User: The target is dihydrofolate reductase from a Bacteroidota bacterium: MGKIILNLAISLDGFMADEAGGVDWLNDFLRPDEDYGMKDFFTQCGTAIMGSKTYEQTLSFNYWYGDMEGVVFTSKELPPLEGRTIHFVDGDPATIVKGLRKKHKDSWLVGGASLIAQFVNNHLLDELIVTVVPRLIGKGIGLCPDINEIQKLRLMENKRFDDGVVQLKYSIDH
The starting nanobody is: QVQLVESGGGLVQVGGSLRLSCVVSGSSSLLYLMGWYRQAPGKRREMVADIIGFFPANYAGSVKGRFTISRDNAKKTSYLQMNNVKPEDTGVYYCRLPDRGDYWGQGTQVTVSS

Modelled complex:
């Protein structure tokens, strides 16, 4: 059965981005010889799940997530991307996730922060992969700022890299 | 001011190779999201390759397996390695930084001859 996976990078002090939404603190880690497992992860996943703001950014850049299908949670009428299978949904995330779990491949919860909080708060997220970058940025957009209760994680894997990056993989108990 | 300057274009024989460069000036965070586009005479500008953050590069189907996008953040330079070129690869090649202003270079001509 397909899993719902959150996979993102954070600063050591817990931020996904600076206050302006920027990620300049990642620049030293954009290396040609190390992708922190992202190529394999794109092969593992068949669906990219996102909110409307994240999709609108995708439109503005004309970018897409490899060969994945899209699920976009929105009440807006948004244009499709040519050559991509994208489902625009305005329903209960739990119902949508039930269908995604029947798929062979996993689904990637891309973002944004509001949708991440909804998935966490409704116990829809199965795994969390966090790539911790050895930087302190002091302020910014935190990981899961609007969760409504403490949730238990179980460590599945950890990996350190020679540049000081540490990647942690957790399962989430429901 | 952000500026993008392409170079490395020219005449190349069918089956040959060419490496394009795009040097970026005016910003410290420029290579997180970038792409290469091309425009053949009489055709619309089309995506050739792009890269974002740690994500695998995307390629147009017509160039997949033959072209490689890369970047060197220390030099603020993106590269497009073009191998096994075909006549349909002829066109003007542009680099693009879509983030925070949607910047384009002036273009460099690639002409593939038999």
């Amino acid at each position: 059965m397909g899993k719902i996976i959150l996979n993102l990078a954070i600063s050591l002090d817990g931020f996904m981005a600076d206050e302006a939404g920027g990620v300049d603190w990642l620049n030293d880690f954009l290396r040609p010889d190390e992708d922190y497992g992202m190529k394999d992860f794109f092969t593992q996943c068949g669906t990219a799940i996102m909110g409307s703001k994240t999709y609108e950014q995708t439109l503005s850049f004309n970018y897409w997530y490899g060969d994945m299908e899209g699920v976009v949670f929105t009440s807006k009428e948004l244009p499709p991307l040519e050559g991509r299978t994208i489902h625009f949904v305005d329903g209960d995330p739990a119902t949508i996730v039930k269908g995604l779990r029947k798929k062979h491949k996993d689904s990637w919860l891309v973002g944004g922060a509001s949708l991440i909080a909804q998935f966490v708060n409704n116990h829809l997220l199965d795994e969390l992969i966090v790539t911790v970058v050895p930087r302190l940025i002091g302020k910014g957009i935190g990981l899961c700022p609007d969760i409504n209760e403490i949730q238990k994680l179980r460590l599945m894997e950890n990996k350190r890299f020679d540049d000081g990056v540490v990647q942690l993989k957790y399962s989430i108990d429901h | 001011q952000v500026q993008l300057v392409e170079s490395g274009g020219g005449l190349v024989q069918v089956g040959g190779s060419l490496r394009l460069s795009c040097v970026v000036s005016g910003s410290s965070s420029l290579l997180y999201l970038m792409g290469w586009y091309r425009q053949a005479p009489g055709k619309r500008r089309e995506m050739v390759a792009d890269i974002i953050g740690f994500f695998p590069a995307n390629y147009a189907g017509s160039v997949k397996g033959r072209f490689t996008i890369s970047r060197d953040n220390a030099k603020k330079t993106s590269y497009l390695q073009m191998n096994n070129v075909k006549p349909e690869d002829t066109g003007v090649y542009y680099c693009r930084l879509p983030d925070r202003g949607d910047y384009w270079g002036q273009g460099t001509q690639v002409t593939v001859s038999s």
Where does it sit?

Expert: It lies against a largely hydrophobic stretch of helices and loops, including target Leu26, Phe29, Leu30, Met38, Phe42, Phe61 and Tyr63. Numbering runs sequentially along each chain, without an antibody scheme. Every structure and outcome here is computed, and none is measured.

User: With that nanobody as the template, how does p.Gly53Val + p.Phe55Trp fare?

Expert: It is a far poorer predicted binder, so the template stays. In CDR2, binder Gly53 grazes target Leu30, while binder Phe55 nestles among target Met38, Phe42, Tyr63, Tyr65 and Trp108. The variant cannot be placed reliably. Crowding is plausible, but either swap could be responsible.

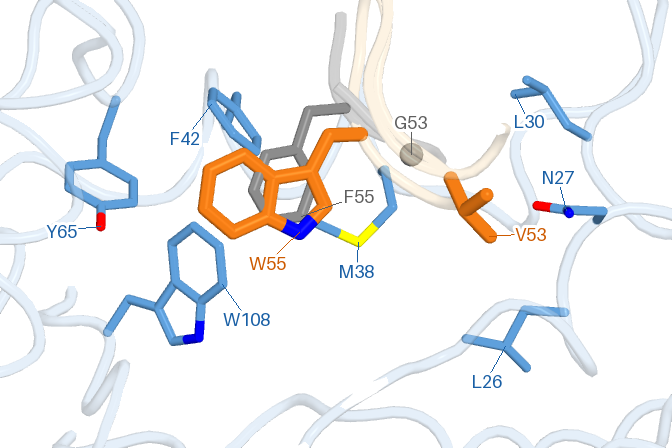
The swaps p.Gly53Val + p.Phe55Trp near target Leu30, Phe42 and Trp108, with old side chains gray, new ones orange and target residues blue. Each close-up shows one of several predicted models, with close polar atoms joined by dashes; some don't hold up in repeat predictions, and the text doesn't count them.

User: What about p.Phe55Asn?

Expert: It is predicted to improve binding greatly and becomes the template. Binder Asn55 gives up most of the ring's packing but still touches target Phe42 and hydrogen-bonds to target Tyr63. Binder Arg96 also gains a hydrogen bond to the target Phe61 backbone, and binder Asn73 meets target Leu30. A smaller, polar side chain may let the nanobody settle better.

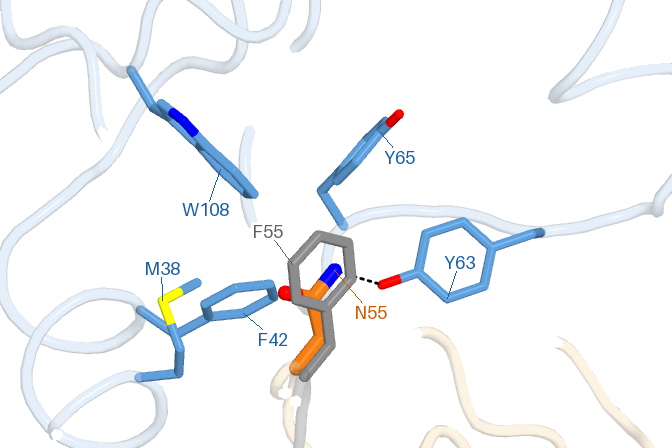
The swap p.Phe55Asn among target Met38, Phe42 and Tyr63.

User: And p.Ile52Phe + p.Asn55Gly?

Expert: This trial is expected to hurt and is dropped. Binder position 52 rests on target Tyr63 either way, but Gly55 loses the hydrogen bond to that tyrosine and only skims target Met38 and Phe42. Losing asparagine is a plausible cause, though it is not isolated.

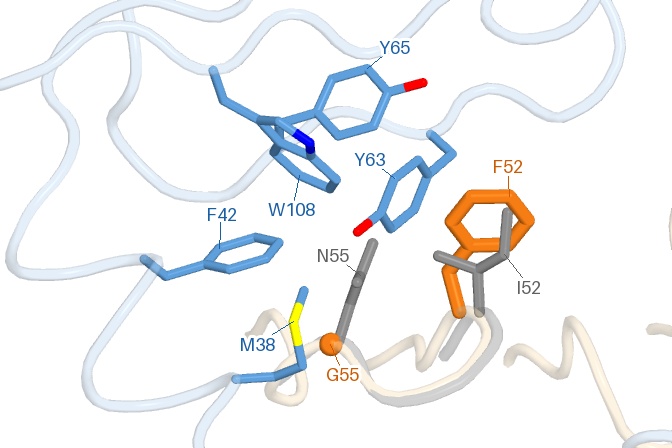
The swaps p.Ile52Phe + p.Asn55Gly beside target Phe42 and Tyr63.

User: What does p.Ser29Phe + p.Leu33Pro + p.Gly53Arg + p.Pro56Thr do?

Expert: It is predicted to be strongly deleterious, and the template stands. Beforehand, binder Ser29 hydrogen-bonds to target Asp24, binder Leu33 leans on target Phe61, and binder Pro56 meets target Met38, Lys39 and Phe42. The swaps alter all these and put a charge near target Leu30. No dependable complex emerges to separate their effects.

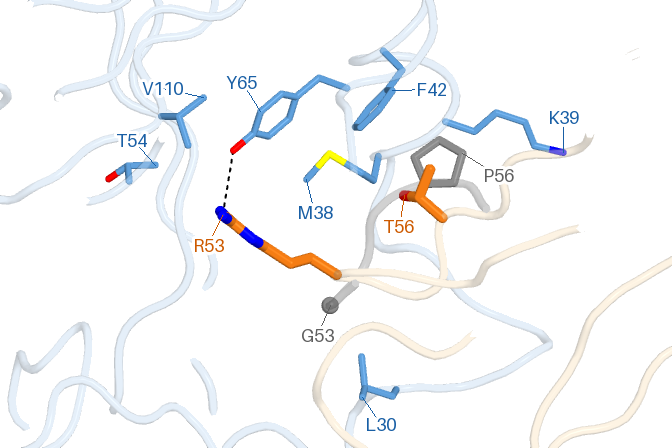
The swaps p.Gly53Arg + p.Pro56Thr near target Leu30, Met38, Lys39 and Phe42.

User: How about p.Asn58Val + p.Arg96His?

Expert: The pair is computed to be highly unfavorable and is discarded. Both original side chains hydrogen-bond to target backbone, Asn58 at Trp64 and Arg96 at Ser60 and Phe61. Valine's side chain cannot do this and histidine has less reach, which may explain why the variant finds no convincing position.

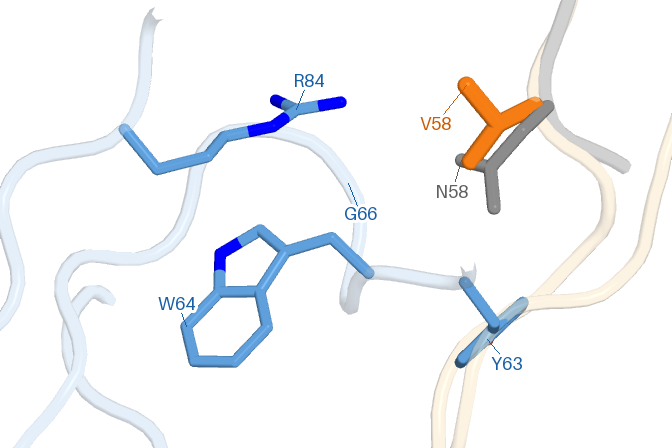
The swap p.Asn58Val, overlaid on the template's pose, near target Tyr63 and Trp64.

User: And p.Ile52Tyr + p.Gly53Leu?

Expert: This is a better predicted binder and becomes the template. Binder Tyr52 keeps the contact with target Tyr63, while binder Leu53 brushes target Val23, Leu26 and Leu30. In the framework, Tyr37 gains a hydrogen bond to target Asn62, though Asn73 leaves target Leu30. Added hydrophobic surface may help, but neither swap earns sole credit.

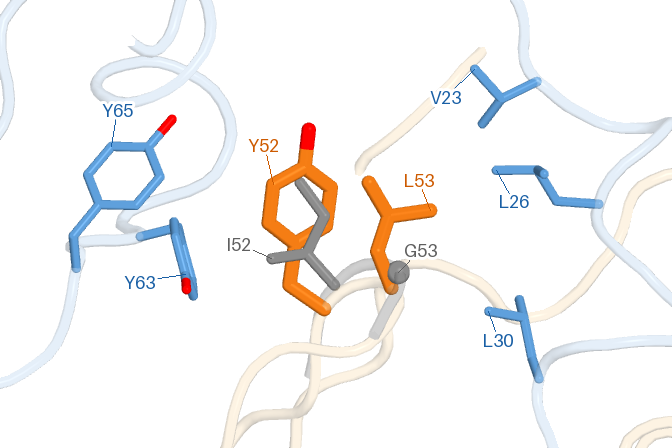
The swaps p.Ile52Tyr + p.Gly53Leu with target Val23, Leu26, Leu30 and Tyr63.

User: What happens with p.Phe54Trp?

Expert: It is predicted to be neutral and is not kept. Binder Phe54 already lies against target Leu26, Phe29, Leu30, Tyr36 and Met38. Tryptophan adds target Ala9 and Asp35 and a hydrogen bond to the target Phe29 backbone. The contacts do not explain why this brings no gain.

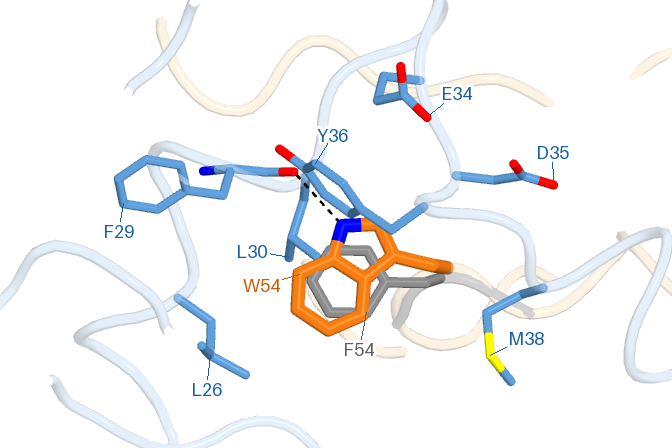
The swap p.Phe54Trp among target Leu26, Phe29 and Tyr36.

User: And p.Tyr32Met + p.Phe54Trp?

Expert: It is expected to make little difference, so the template stays. In CDR1, methionine touches target Val23 as tyrosine does, and binder Trp54 repeats its wider contacts. Binder Leu30 also reaches target Val23 and Asp24, again without net benefit.

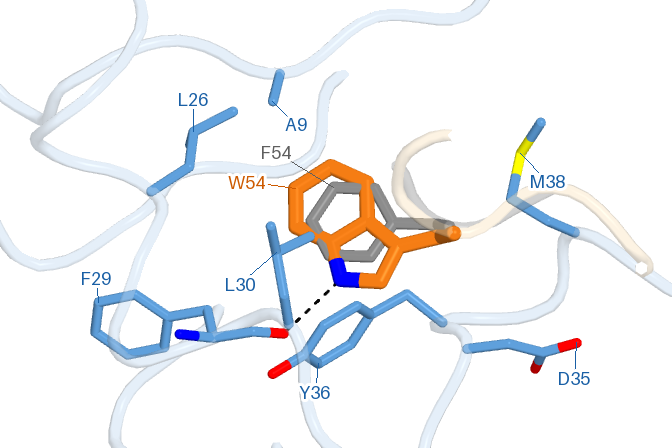
The swap p.Phe54Trp beside target Ala9, Phe29 and Asp35.

User: What about p.Leu53Ile?

Expert: It is predicted to impair binding severely and is dropped. Leucine only lightly touches target Val23, Leu26 and Leu30, yet its isomer leaves no trustworthy pose. Branching next to the backbone may distort CDR2, which would also fit the earlier trial containing Val53.

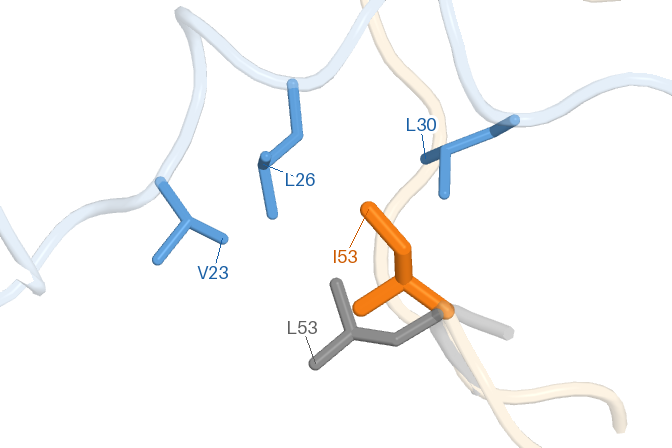
The swap p.Leu53Ile, overlaid on the template's pose, near target Val23, Leu26 and Leu30.

User: How does p.Leu31Gly + p.Met34Val + p.Tyr52Phe + p.Phe54Trp fare?

Expert: It is predicted to be beneficial, and all four swaps enter the template. Binder Gly31 grazes target Asn27 and Leu30, where leucine has no lasting contact, and binder position 34 stays off the interface. Binder Phe52 holds target Tyr63, Trp54 makes its broader contacts and backbone hydrogen bond, and Leu53 now presses on target Leu30. Since tryptophan alone is neutral, the other swaps probably contribute, perhaps by adjusting the loops.

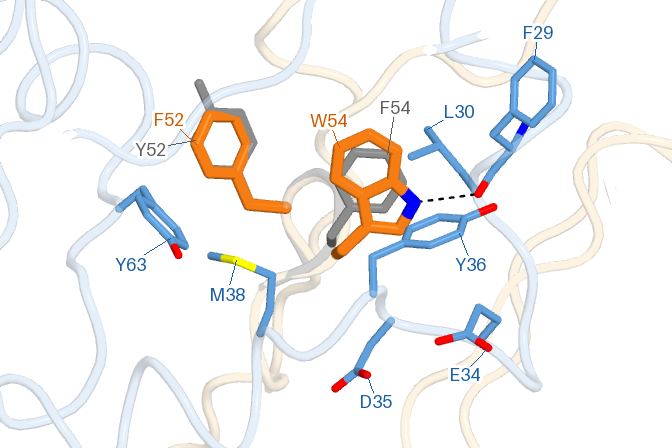
The swaps p.Tyr52Phe + p.Phe54Trp with target Phe29, Leu30, Tyr36 and Tyr63.

User: And p.Phe52Leu?

Expert: It is a much poorer predicted binder and is not kept. Phenylalanine lies against target Tyr63, whereas the leucine variant has no reliable placement. Isoleucine serves here in earlier templates, so shape or loop context may matter more than aromaticity itself.

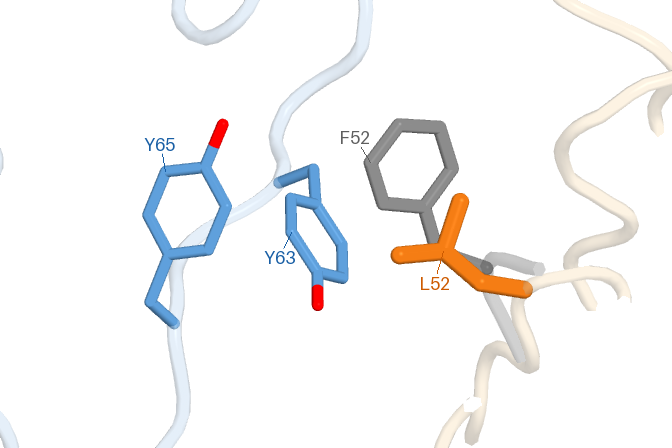
The swap p.Phe52Leu, overlaid on the template's pose, beside target Tyr63 and Tyr65.

User: What does p.Gly31Leu + p.Tyr32Trp + p.Leu53Trp + p.Asn58Trp do?

Expert: It is expected to hurt badly, leaving the template unchanged. Binder Trp53 spreads over target Val23, Leu26 and Leu30, but binder Trp32 loses target Val23, and binder Leu31 makes no lasting contact. Binder Trp58 forfeits the hydrogen bond to target Trp64, and binder Asp50 leaves target Tyr63. The added bulk seems to cost more than it supplies.

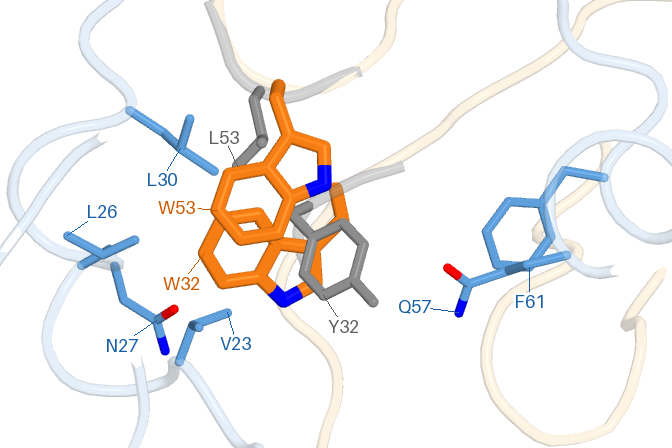
The swaps p.Tyr32Trp + p.Leu53Trp near target Val23, Leu26, Asn27 and Leu30.

User: How about p.Leu33Ile + p.Arg96Thr?

Expert: This trial is computed to be unfavorable and is set aside. Binder Ile33 retains leucine's contacts with target Phe61 and Tyr63, but Thr96 in CDR3 loses arginine's hydrogen bonds to the target Ser60 and Phe61 backbone. That loss looks the likelier cause.

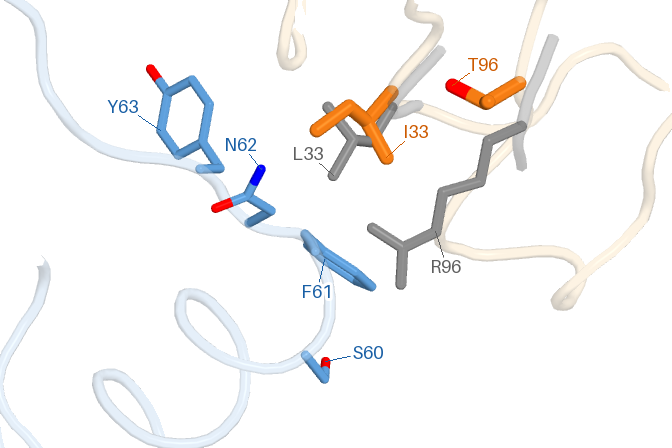
The swaps p.Leu33Ile + p.Arg96Thr beside target Ser60, Phe61 and Tyr63.

User: And p.Trp54Tyr + p.Arg96Leu?

Expert: It is predicted to impair binding greatly, so the template stays. Binder Tyr54 loses target Ala9, Leu26 and Phe29, including the backbone hydrogen bond, and binder Leu96 cannot replace arginine's bonds. New hydrogen bonds from binder Tyr32 to target Val23 and Asp24 apparently fail to compensate.

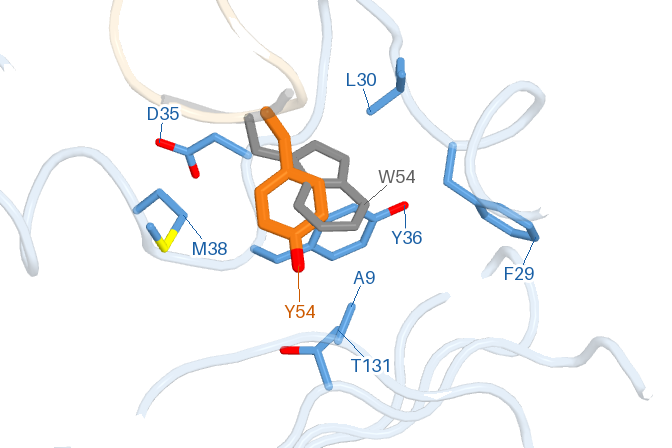
The swap p.Trp54Tyr among target Ala9, Phe29, Asp35 and Tyr36.

User: What about p.Leu33Glu?

Expert: It is predicted to be strongly deleterious and is dropped. Binder Leu33 sits against target Phe61 and Tyr63, and with glutamate no credible complex is predicted. Burying a charge against those rings is probably costly.

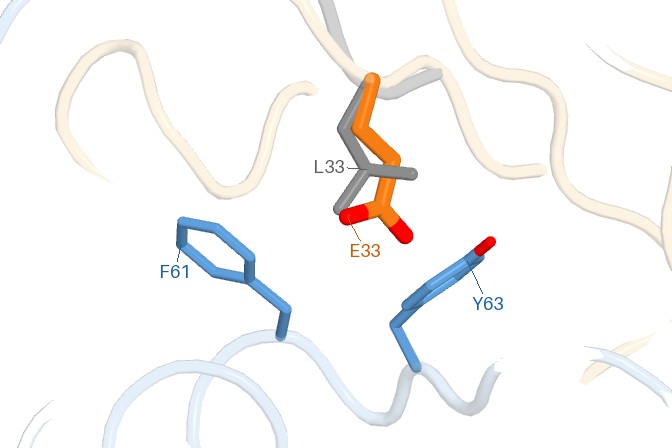
The swap p.Leu33Glu, overlaid on the template's pose, against target Phe61 and Tyr63.

User: Which design comes out best?

Expert: The template carrying p.Leu31Gly + p.Met34Val + p.Ile52Phe + p.Gly53Leu + p.Phe54Trp + p.Phe55Asn, a far better predicted binder than the start: QVQLVESGGGLVQVGGSLRLSCVVSGSSSLGYLVGWYRQAPGKRREMVADIFLWNPANYAGSVKGRFTISRDNAKKTSYLQMNNVKPEDTGVYYCRLPDRGDYWGQGTQVTVSS

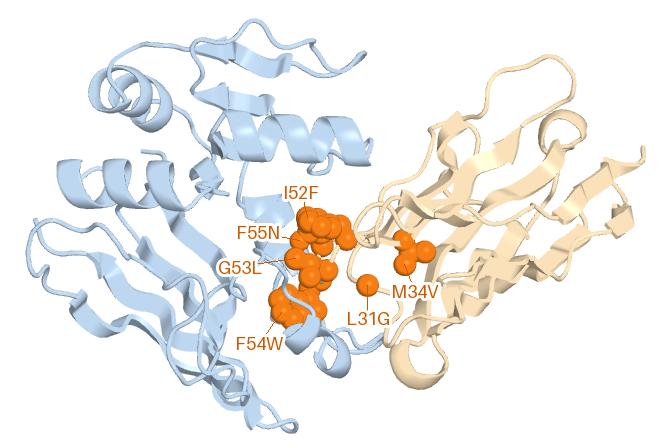
The final complex, with the target pale blue, the binder pale orange and side chains that differ from the start as orange spheres.

User: So what does this target want from a binder?

Expert: The predictions favor a closely fitted hydrophobic CDR2: Phe52 against target Tyr63, Leu53 against target Leu30, and tryptophan or phenylalanine at 54 among target Leu26, Phe29, Tyr36 and Met38. In CDR1, they favor nonpolar Leu33 against target Phe61 and Tyr63.

Around that core they favor hydrogen bonds. Small, polar Asn55 gives the clearest single gain, while binder Asn58 and Arg96 reach target backbone, although neither is tested alone.

They disfavor glutamate at binder position 33, leucine at 52, branching near the backbone at 53, and combinations that remove those hydrogen bonds. Extra contacts alone do not ensure a better predicted binder.